Q: The target is archease from Flavobacteriaceae: MNIRFLAHTADVRMELEGKSLQELYTLAVKGMGEILKKDFCTQSNNFSKNVTVDIHASDYTNLLIDFLSDVLSISYVEKAIFCSVHILEFSEYNIKAEIKGSDVKMFDEEIKAVTYHEANVYKDKEDQIWKTCIIFDI

The starting nanobody, numbered sequentially like the target, is: QVQLVESGGGLVQPRGSLRLSCAASGFTSSIRGISWYRQAPGKEREMVSTIVISTGLTNYSDSVKGRFTISRDNAKNTVYLHMNSLKPEDTAVYYCNAMARGGNPWGQGTQVTVSS

The predicted pose of the binder on its target:
């Protein structure tokens, strides 16, 4: 009988603020891209990858998590980092968007999951700004 | 919350074909992507192919590209790996893995053996 102690994997907390939900969702994709490879989106200015996503969920929080999870999966399948979001349809229950990005040779970090832990999309009553915190499992 | 069960493995001759199945149950609406991995004796587990559920986009490792095809049947909550032109080097335990809301579960694996 053996005893093992496994290394703790760090998580990454991303805090976001946006003047609108659309901006918040766009910043979320950009923030995830920064985790995948630092400065990739700021150093790239010609996004040749274009993918359309169409996501349905039960509320803005679940919708954001599902949206980020799809973008993450697509990033791995396409070996690309997405930096731009053009929203075509948006409600509490769906987002249809074109995401644009560029090929990447190697990611800086592997994100294993976009977690629900402590996720909440809300509008702050004092400043009228949309806010969230998203935790990534690295 | 999501359970995956692989099936369809077996013994096959070189240049033969097999179809593996990855059946999902539980909270299947949370699944965003399904990947096939394989692990040969004494080697590290390696990615074989991935499918994004919402878009149908797919990717393949260089070692299987052109020979393997990943597909899905959403009505059955099942992802398939169609393996053609099998080689002895494809011998491994094949696992499916889901990217799902709340976690990335693995199946228990199915053995594929390619022998002359």
């Amino acid at each position: 009988m053996n005893i093992r102690f496994l290394a703790h994997t760090a998580d990454v907390r991303m805090e976001l603020e946006g003047k609108s939900l659309q901006e918040l969702y766009t910043l979320a994709v950009k923030g995830m891209g920064e985790i995948l490879k630092k400065d990739f989106c700021t150093q790239s200015n010609n996004f040749s990858k274009n993918v359309t996503v169409d996501i349905h969920a039960s509320d803005y929080t679940n919708l954001l998590i599902d949206f980020l999870s799809d973008v993450l999966s697509i990033s791995y399948v396409e070996k690309a980092i997405f930096c731009s979001v053009h929203i075509l349809e948006f409600s509490e229950y769906n987002i249809k968007a074109e995401i644009k990005g560029s090929d990447v040779k190697m990611f800086d970090e592997e994100i294993k999951a976009v977690t629900y832990h402590e996720a909440n999309v809300y509008k702050d009553k004092e400043d009228q700004i949309w806010k969230t915190c998203i935790i990534f499992d690295i | 919350q999501v359970q995956l069960v692989e099936s369809g493995g077996g013994l096959v001759q070189p240049r033969g074909s097999l179809r593996l199945s990855c059946a999902a149950s539980g909270f299947t609406s949370s699944i965003r992507g399904i990947s096939w991995y394989r692990q040969a004796p004494g080697k590290e587990r390696e990615m074989v192919s991935t499918i994004v559920i919402s878009t149908g986009l797919t990717n393949y490792s260089d070692s299987v590209k052109g020979r393997f095809t990943i597909s899905r049947d959403n009505a059955k909550n099942t992802v398939y790996l169609h393996m053609n032109s099998l080689k002895p080097e494809d011998t491994a335990v094949y696992y499916c893995n889901a990217m799902a809301r709340g976690g990335n579960p693995w199946g228990q694996g199915t053995q594929v053996t390619v022998s002359s």

A: All structures and outcomes here come from computational predictions of the interface, not from measurements.

Q: The first trial is V52→Y, in the binder's CDR2. Which way does predicted binding move?

A: It deteriorates, and the starting design remains the incumbent. V52 rests against S73, I74 and V77 on a target helix, whereas the tyrosine variant has no reliable modelled pose. A large ring may not fit where the compact valine does.

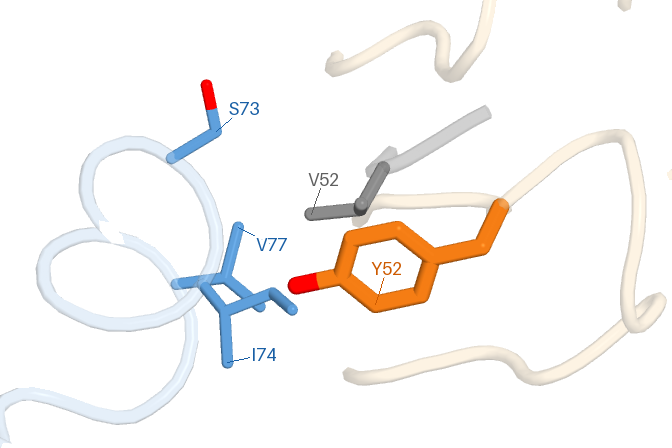
V52→Y beside target S73, I74 and V77, with the old side chain gray, the new one orange and target residues blue. In every panel, a dashed line is a polar contact in that particular model; some don't hold up in repeat predictions, and the text doesn't count them.

Q: How does N59→L, also in CDR2, compare with the incumbent in predicted affinity?

A: It falls short. N59 lies against target V77 and hydrogen-bonds to its backbone. With leucine, the complex cannot be placed confidently. The site may prefer a polar amide to a purely hydrophobic side chain.

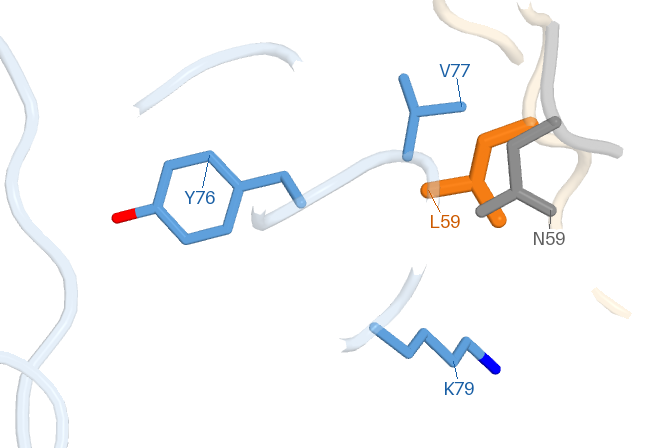
N59→L with target Y76, V77 and K79.

Q: Is V52→L expected to disrupt association with the target?

A: Yes, predicted association weakens. Valine's packing against target S73, I74 and V77 gives way to an uncertain pose. Leucine is hydrophobic too but reaches farther, so this result and the tyrosine one both suggest limited room.

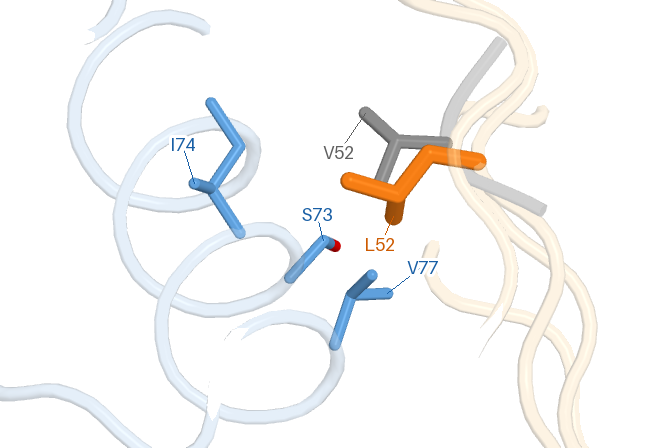
V52→L with target S73, I74 and V77.

Q: Could T55→V, in CDR2, boost binding?

A: Yes, predicted binding rises, and this variant becomes the incumbent. Threonine only grazes target V51, T52, V53 and I74, while valine packs against V53 and I74. Swapping a hydroxyl for a methyl keeps the shape and probably suits this hydrophobic patch, where a target strand meets the helix.

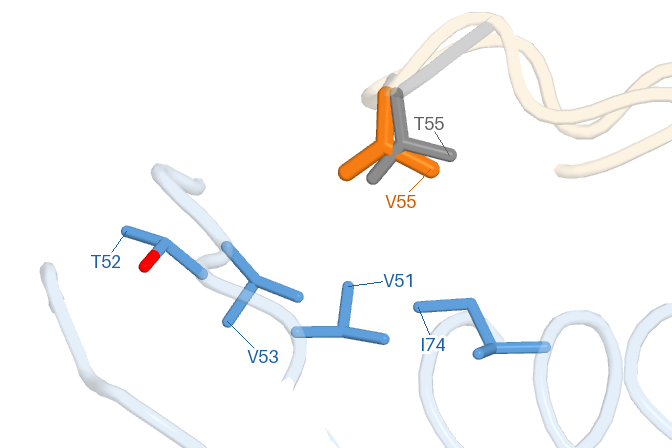
T55→V with target V51, T52, V53 and I74.

Q: In which direction does L57→Y/R101→F push predicted binding?

A: Sharply downward. L57, in CDR2, packs against target V51 and E78. R101, in CDR3, contacts target D66 and Y116 and forms a salt bridge with D66. The variant yields no trustworthy pose. Added bulk at 57 or lost charge at 101 could be responsible, but the trial cannot separate them.

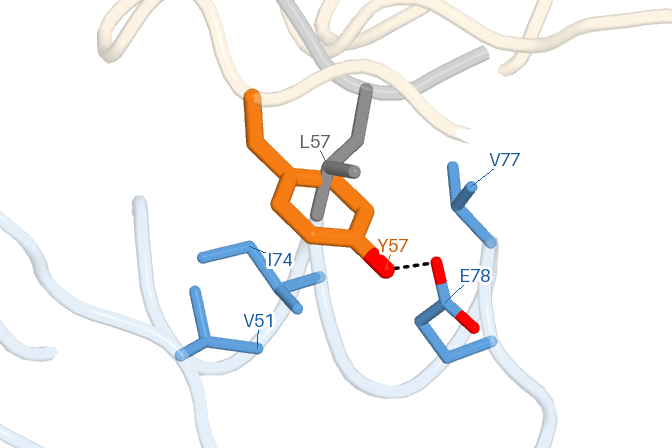
L57→Y with target V51, I74, V77 and E78.

Q: Is T58→M/M99→W predicted to bind more strongly?

A: No, it appears to bind much more weakly. T58, in CDR2, hardly reaches target V77, and M99, in CDR3, leans on target L72. With both side chains enlarged, no dependable arrangement emerges. Crowding is plausible, though neither edit can be blamed alone.

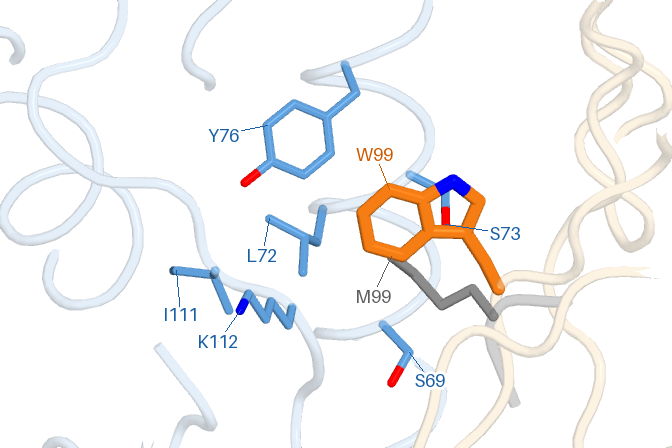
M99→W with target S69, L72, S73, Y76, I111 and K112.

Q: What change in binding is predicted for M99→Y?

A: It improves greatly, and the edit joins V55 in the new incumbent. Methionine packs only against target L72. Tyrosine instead packs against target S69 and A113 and hydrogen-bonds to S69 and the backbone of V114, linking the helix to a strand. That pairing of a flat ring with a polar tip seems to outweigh a loss elsewhere, as binder R32 stops packing against S69.

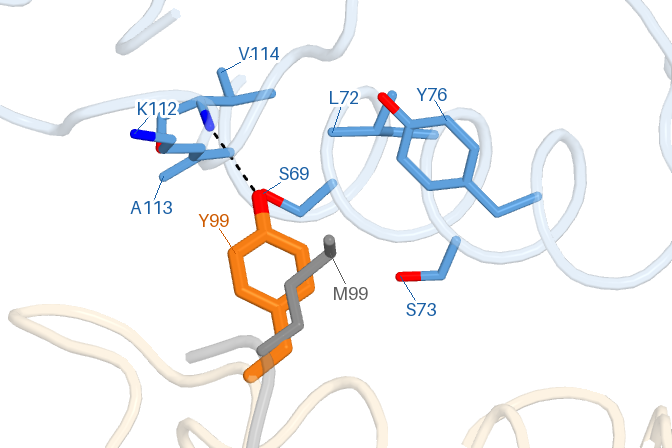
M99→Y with target S69, L72, S73, Y76, K112, A113 and V114.

Q: How does L57→T measure up to the incumbent in predicted affinity?

A: It does worse. Leucine covers target V51, I74 and E78. Threonine packs against target V77 and hydrogen-bonds to E78, while binder N59 gains a hydrogen bond to the V77 backbone. These polar contacts apparently do not repay the lost hydrophobic coverage, perhaps because they must compete with water.

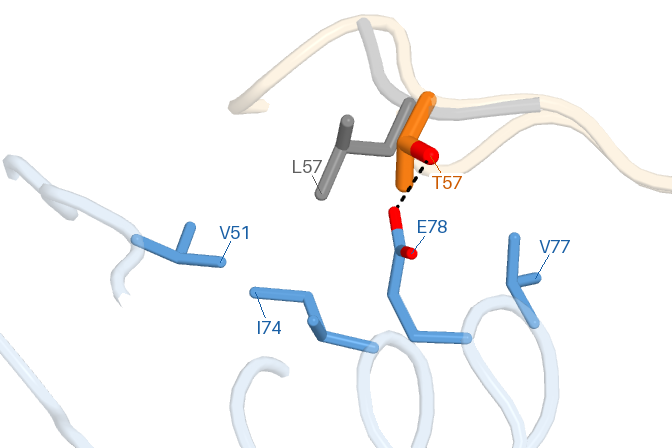
L57→T with target V51, I74, V77 and E78.

Q: Does R32→I, in CDR1, disrupt the modelled association?

A: Yes, it does. Arginine lies against target D66 and forms salt bridges with both D66 and D70. Isoleucine merely packs against target S69, and binder L57 also loses its contact with target I74. This acidic stretch of helix probably needs a positively charged partner.

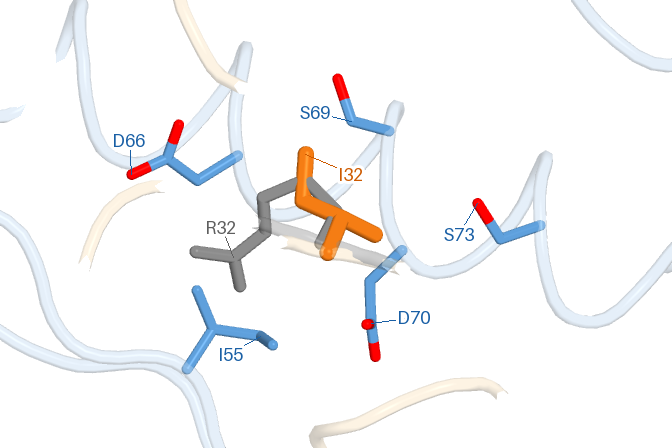
R32→I with target I55, D66, S69, D70 and S73.

Q: Could Y99→R strengthen binding?

A: No, predicted binding drops steeply. Tyrosine packs against target S69 and A113 and hydrogen-bonds to S69 and the V114 backbone, whereas arginine leaves the pose unresolved. Arginine can donate hydrogen bonds, but its flexible, charged side chain is probably a poor substitute for a rigid, neutral ring.

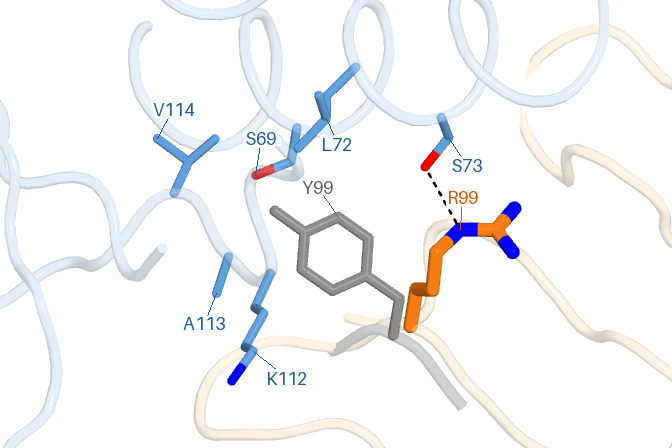
Y99→R with target S69, L72, S73, K112, A113 and V114.

Q: Which way does S54→H/Y99→F push predicted binding?

A: Far downward. S54, in CDR2, hydrogen-bonds to target D70, and histidine is considerably bulkier. Phenylalanine keeps the ring at 99 but lacks the hydroxyl for hydrogen bonding near target S69 and V114. No convincing pose results, and either change, or both, could be the cause.

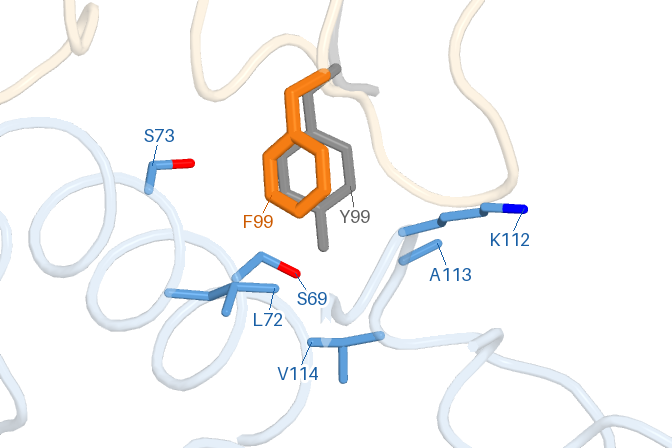
Y99→F with target S69, L72, S73, K112, A113 and V114.

Q: Is V55→I/Y99→W predicted to bind more tightly?

A: No, it appears far weaker, with no well-defined pose. Isoleucine adds a carbon where valine already meets target V53 and I74. Tryptophan brings a wider ring and a differently placed donor to tyrosine's site by target S69, A113 and V114. Both tryptophan variants fare badly, but each carries a second edit, so the evidence against tryptophan is only suggestive.

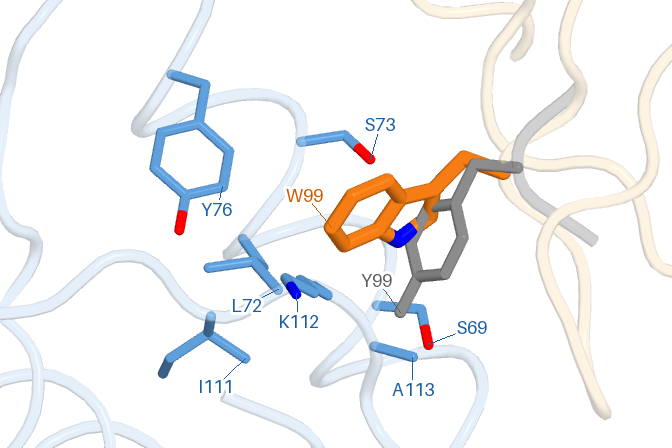
Y99→W with target S69, L72, S73, Y76, I111, K112 and A113.

Q: For N59→I, what is the direction of any predicted change?

A: Binding deteriorates severely, and the variant's placement is uncertain. In this incumbent N59 packs against target V77 without the backbone hydrogen bond, so losing that bond cannot be the explanation. Together with the leucine result, this suggests that branched hydrophobic side chains suit the spot poorly, though the contacts do not show why.

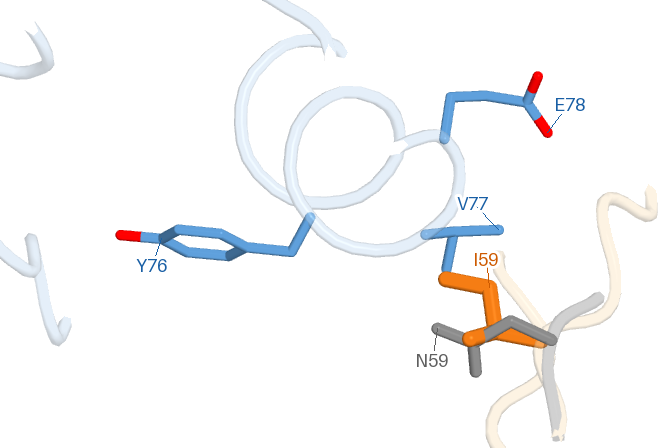
N59→I, laid onto the earlier design's pose, with target Y76, V77 and E78.

Q: How does G33→A/I34→V, in CDR1, compare with the incumbent in predicted affinity?

A: It outperforms it, and both edits are carried forward. G33 has no consistent target contact, and alanine just brushes target S73. Neither residue at 34 touches the target steadily. The contacts therefore explain little. The pair may help settle the loop next to binder R32, but neither edit can be credited alone.

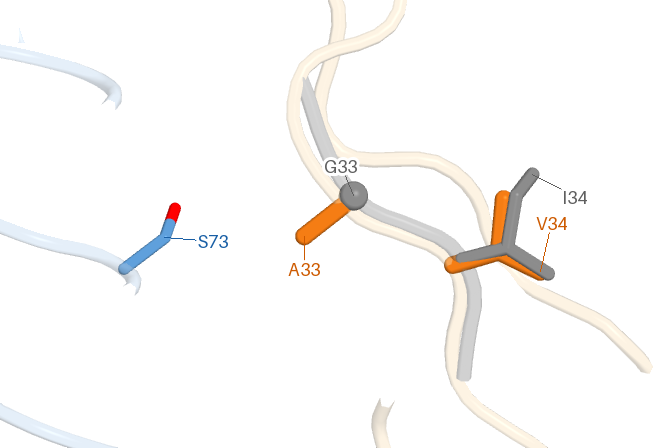
G33→A/I34→V with target S73.

Q: Is R32→P/N59→L expected to disrupt association?

A: Yes, predicted association is badly disrupted, leaving no credible pose. R32 packs against target D66 and S69 and forms salt bridges with D66 and D70. Proline removes that charge and constrains the backbone, while leucine replaces the asparagine beside target V77. Single edits at each position are already unfavorable, so both may contribute.

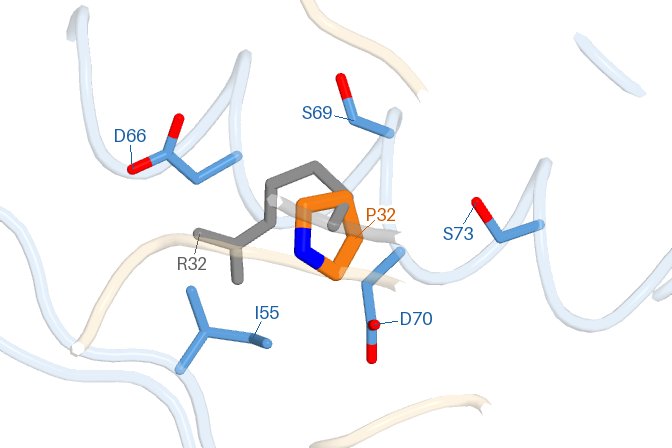
R32→P with target I55, D66, S69, D70 and S73.

Q: Which design is best overall?

A: The one carrying G33→A/I34→V/T55→V/M99→Y. It has a confidently modelled interface and is predicted to bind far better than the start.

Its sequence is: QVQLVESGGGLVQPRGSLRLSCAASGFTSSIRAVSWYRQAPGKEREMVSTIVISVGLTNYSDSVKGRFTISRDNAKNTVYLHMNSLKPEDTAVYYCNAYARGGNPWGQGTQVTVSS

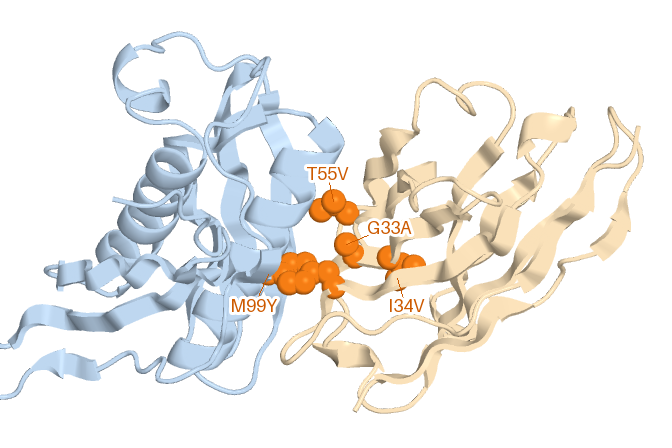
The whole final complex, with the target pale blue, the binder pale orange and side chains that differ from the start as orange spheres.

Q: What does this target want from a binder?

A: The predictions favor a binder that matches both the acidic and the hydrophobic parts of the target helix running from N62 to E78. At the acidic part, they favor arginine at binder position 32, pairing with target D66 and D70. Binder R101 adds a salt bridge to D66 and packs against target N62 and Y116, and binder S54 hydrogen-bonds to D70, although neither is tested alone.

At the hydrophobic part, they favor modestly sized aliphatic side chains: binder V52 against target S73, I74 and V77, binder V55 against target V53 and I74, and binder L57 against target V51, I74 and E78. Binder T50 and N59 flank target V77. The largest predicted gain comes from tyrosine at binder position 99, which combines packing with hydrogen bonds to target S69 and the V114 backbone. Binder A33 and V34 are favored as a pair, despite little direct contact.

In the binder, the predictions argue against enlarging V52, trading L57 for a small polar residue, putting leucine or isoleucine at 59, removing the charge at 32, or replacing Y99 with arginine. Phenylalanine and tryptophan at 99 also look unpromising, though both appear only alongside other edits.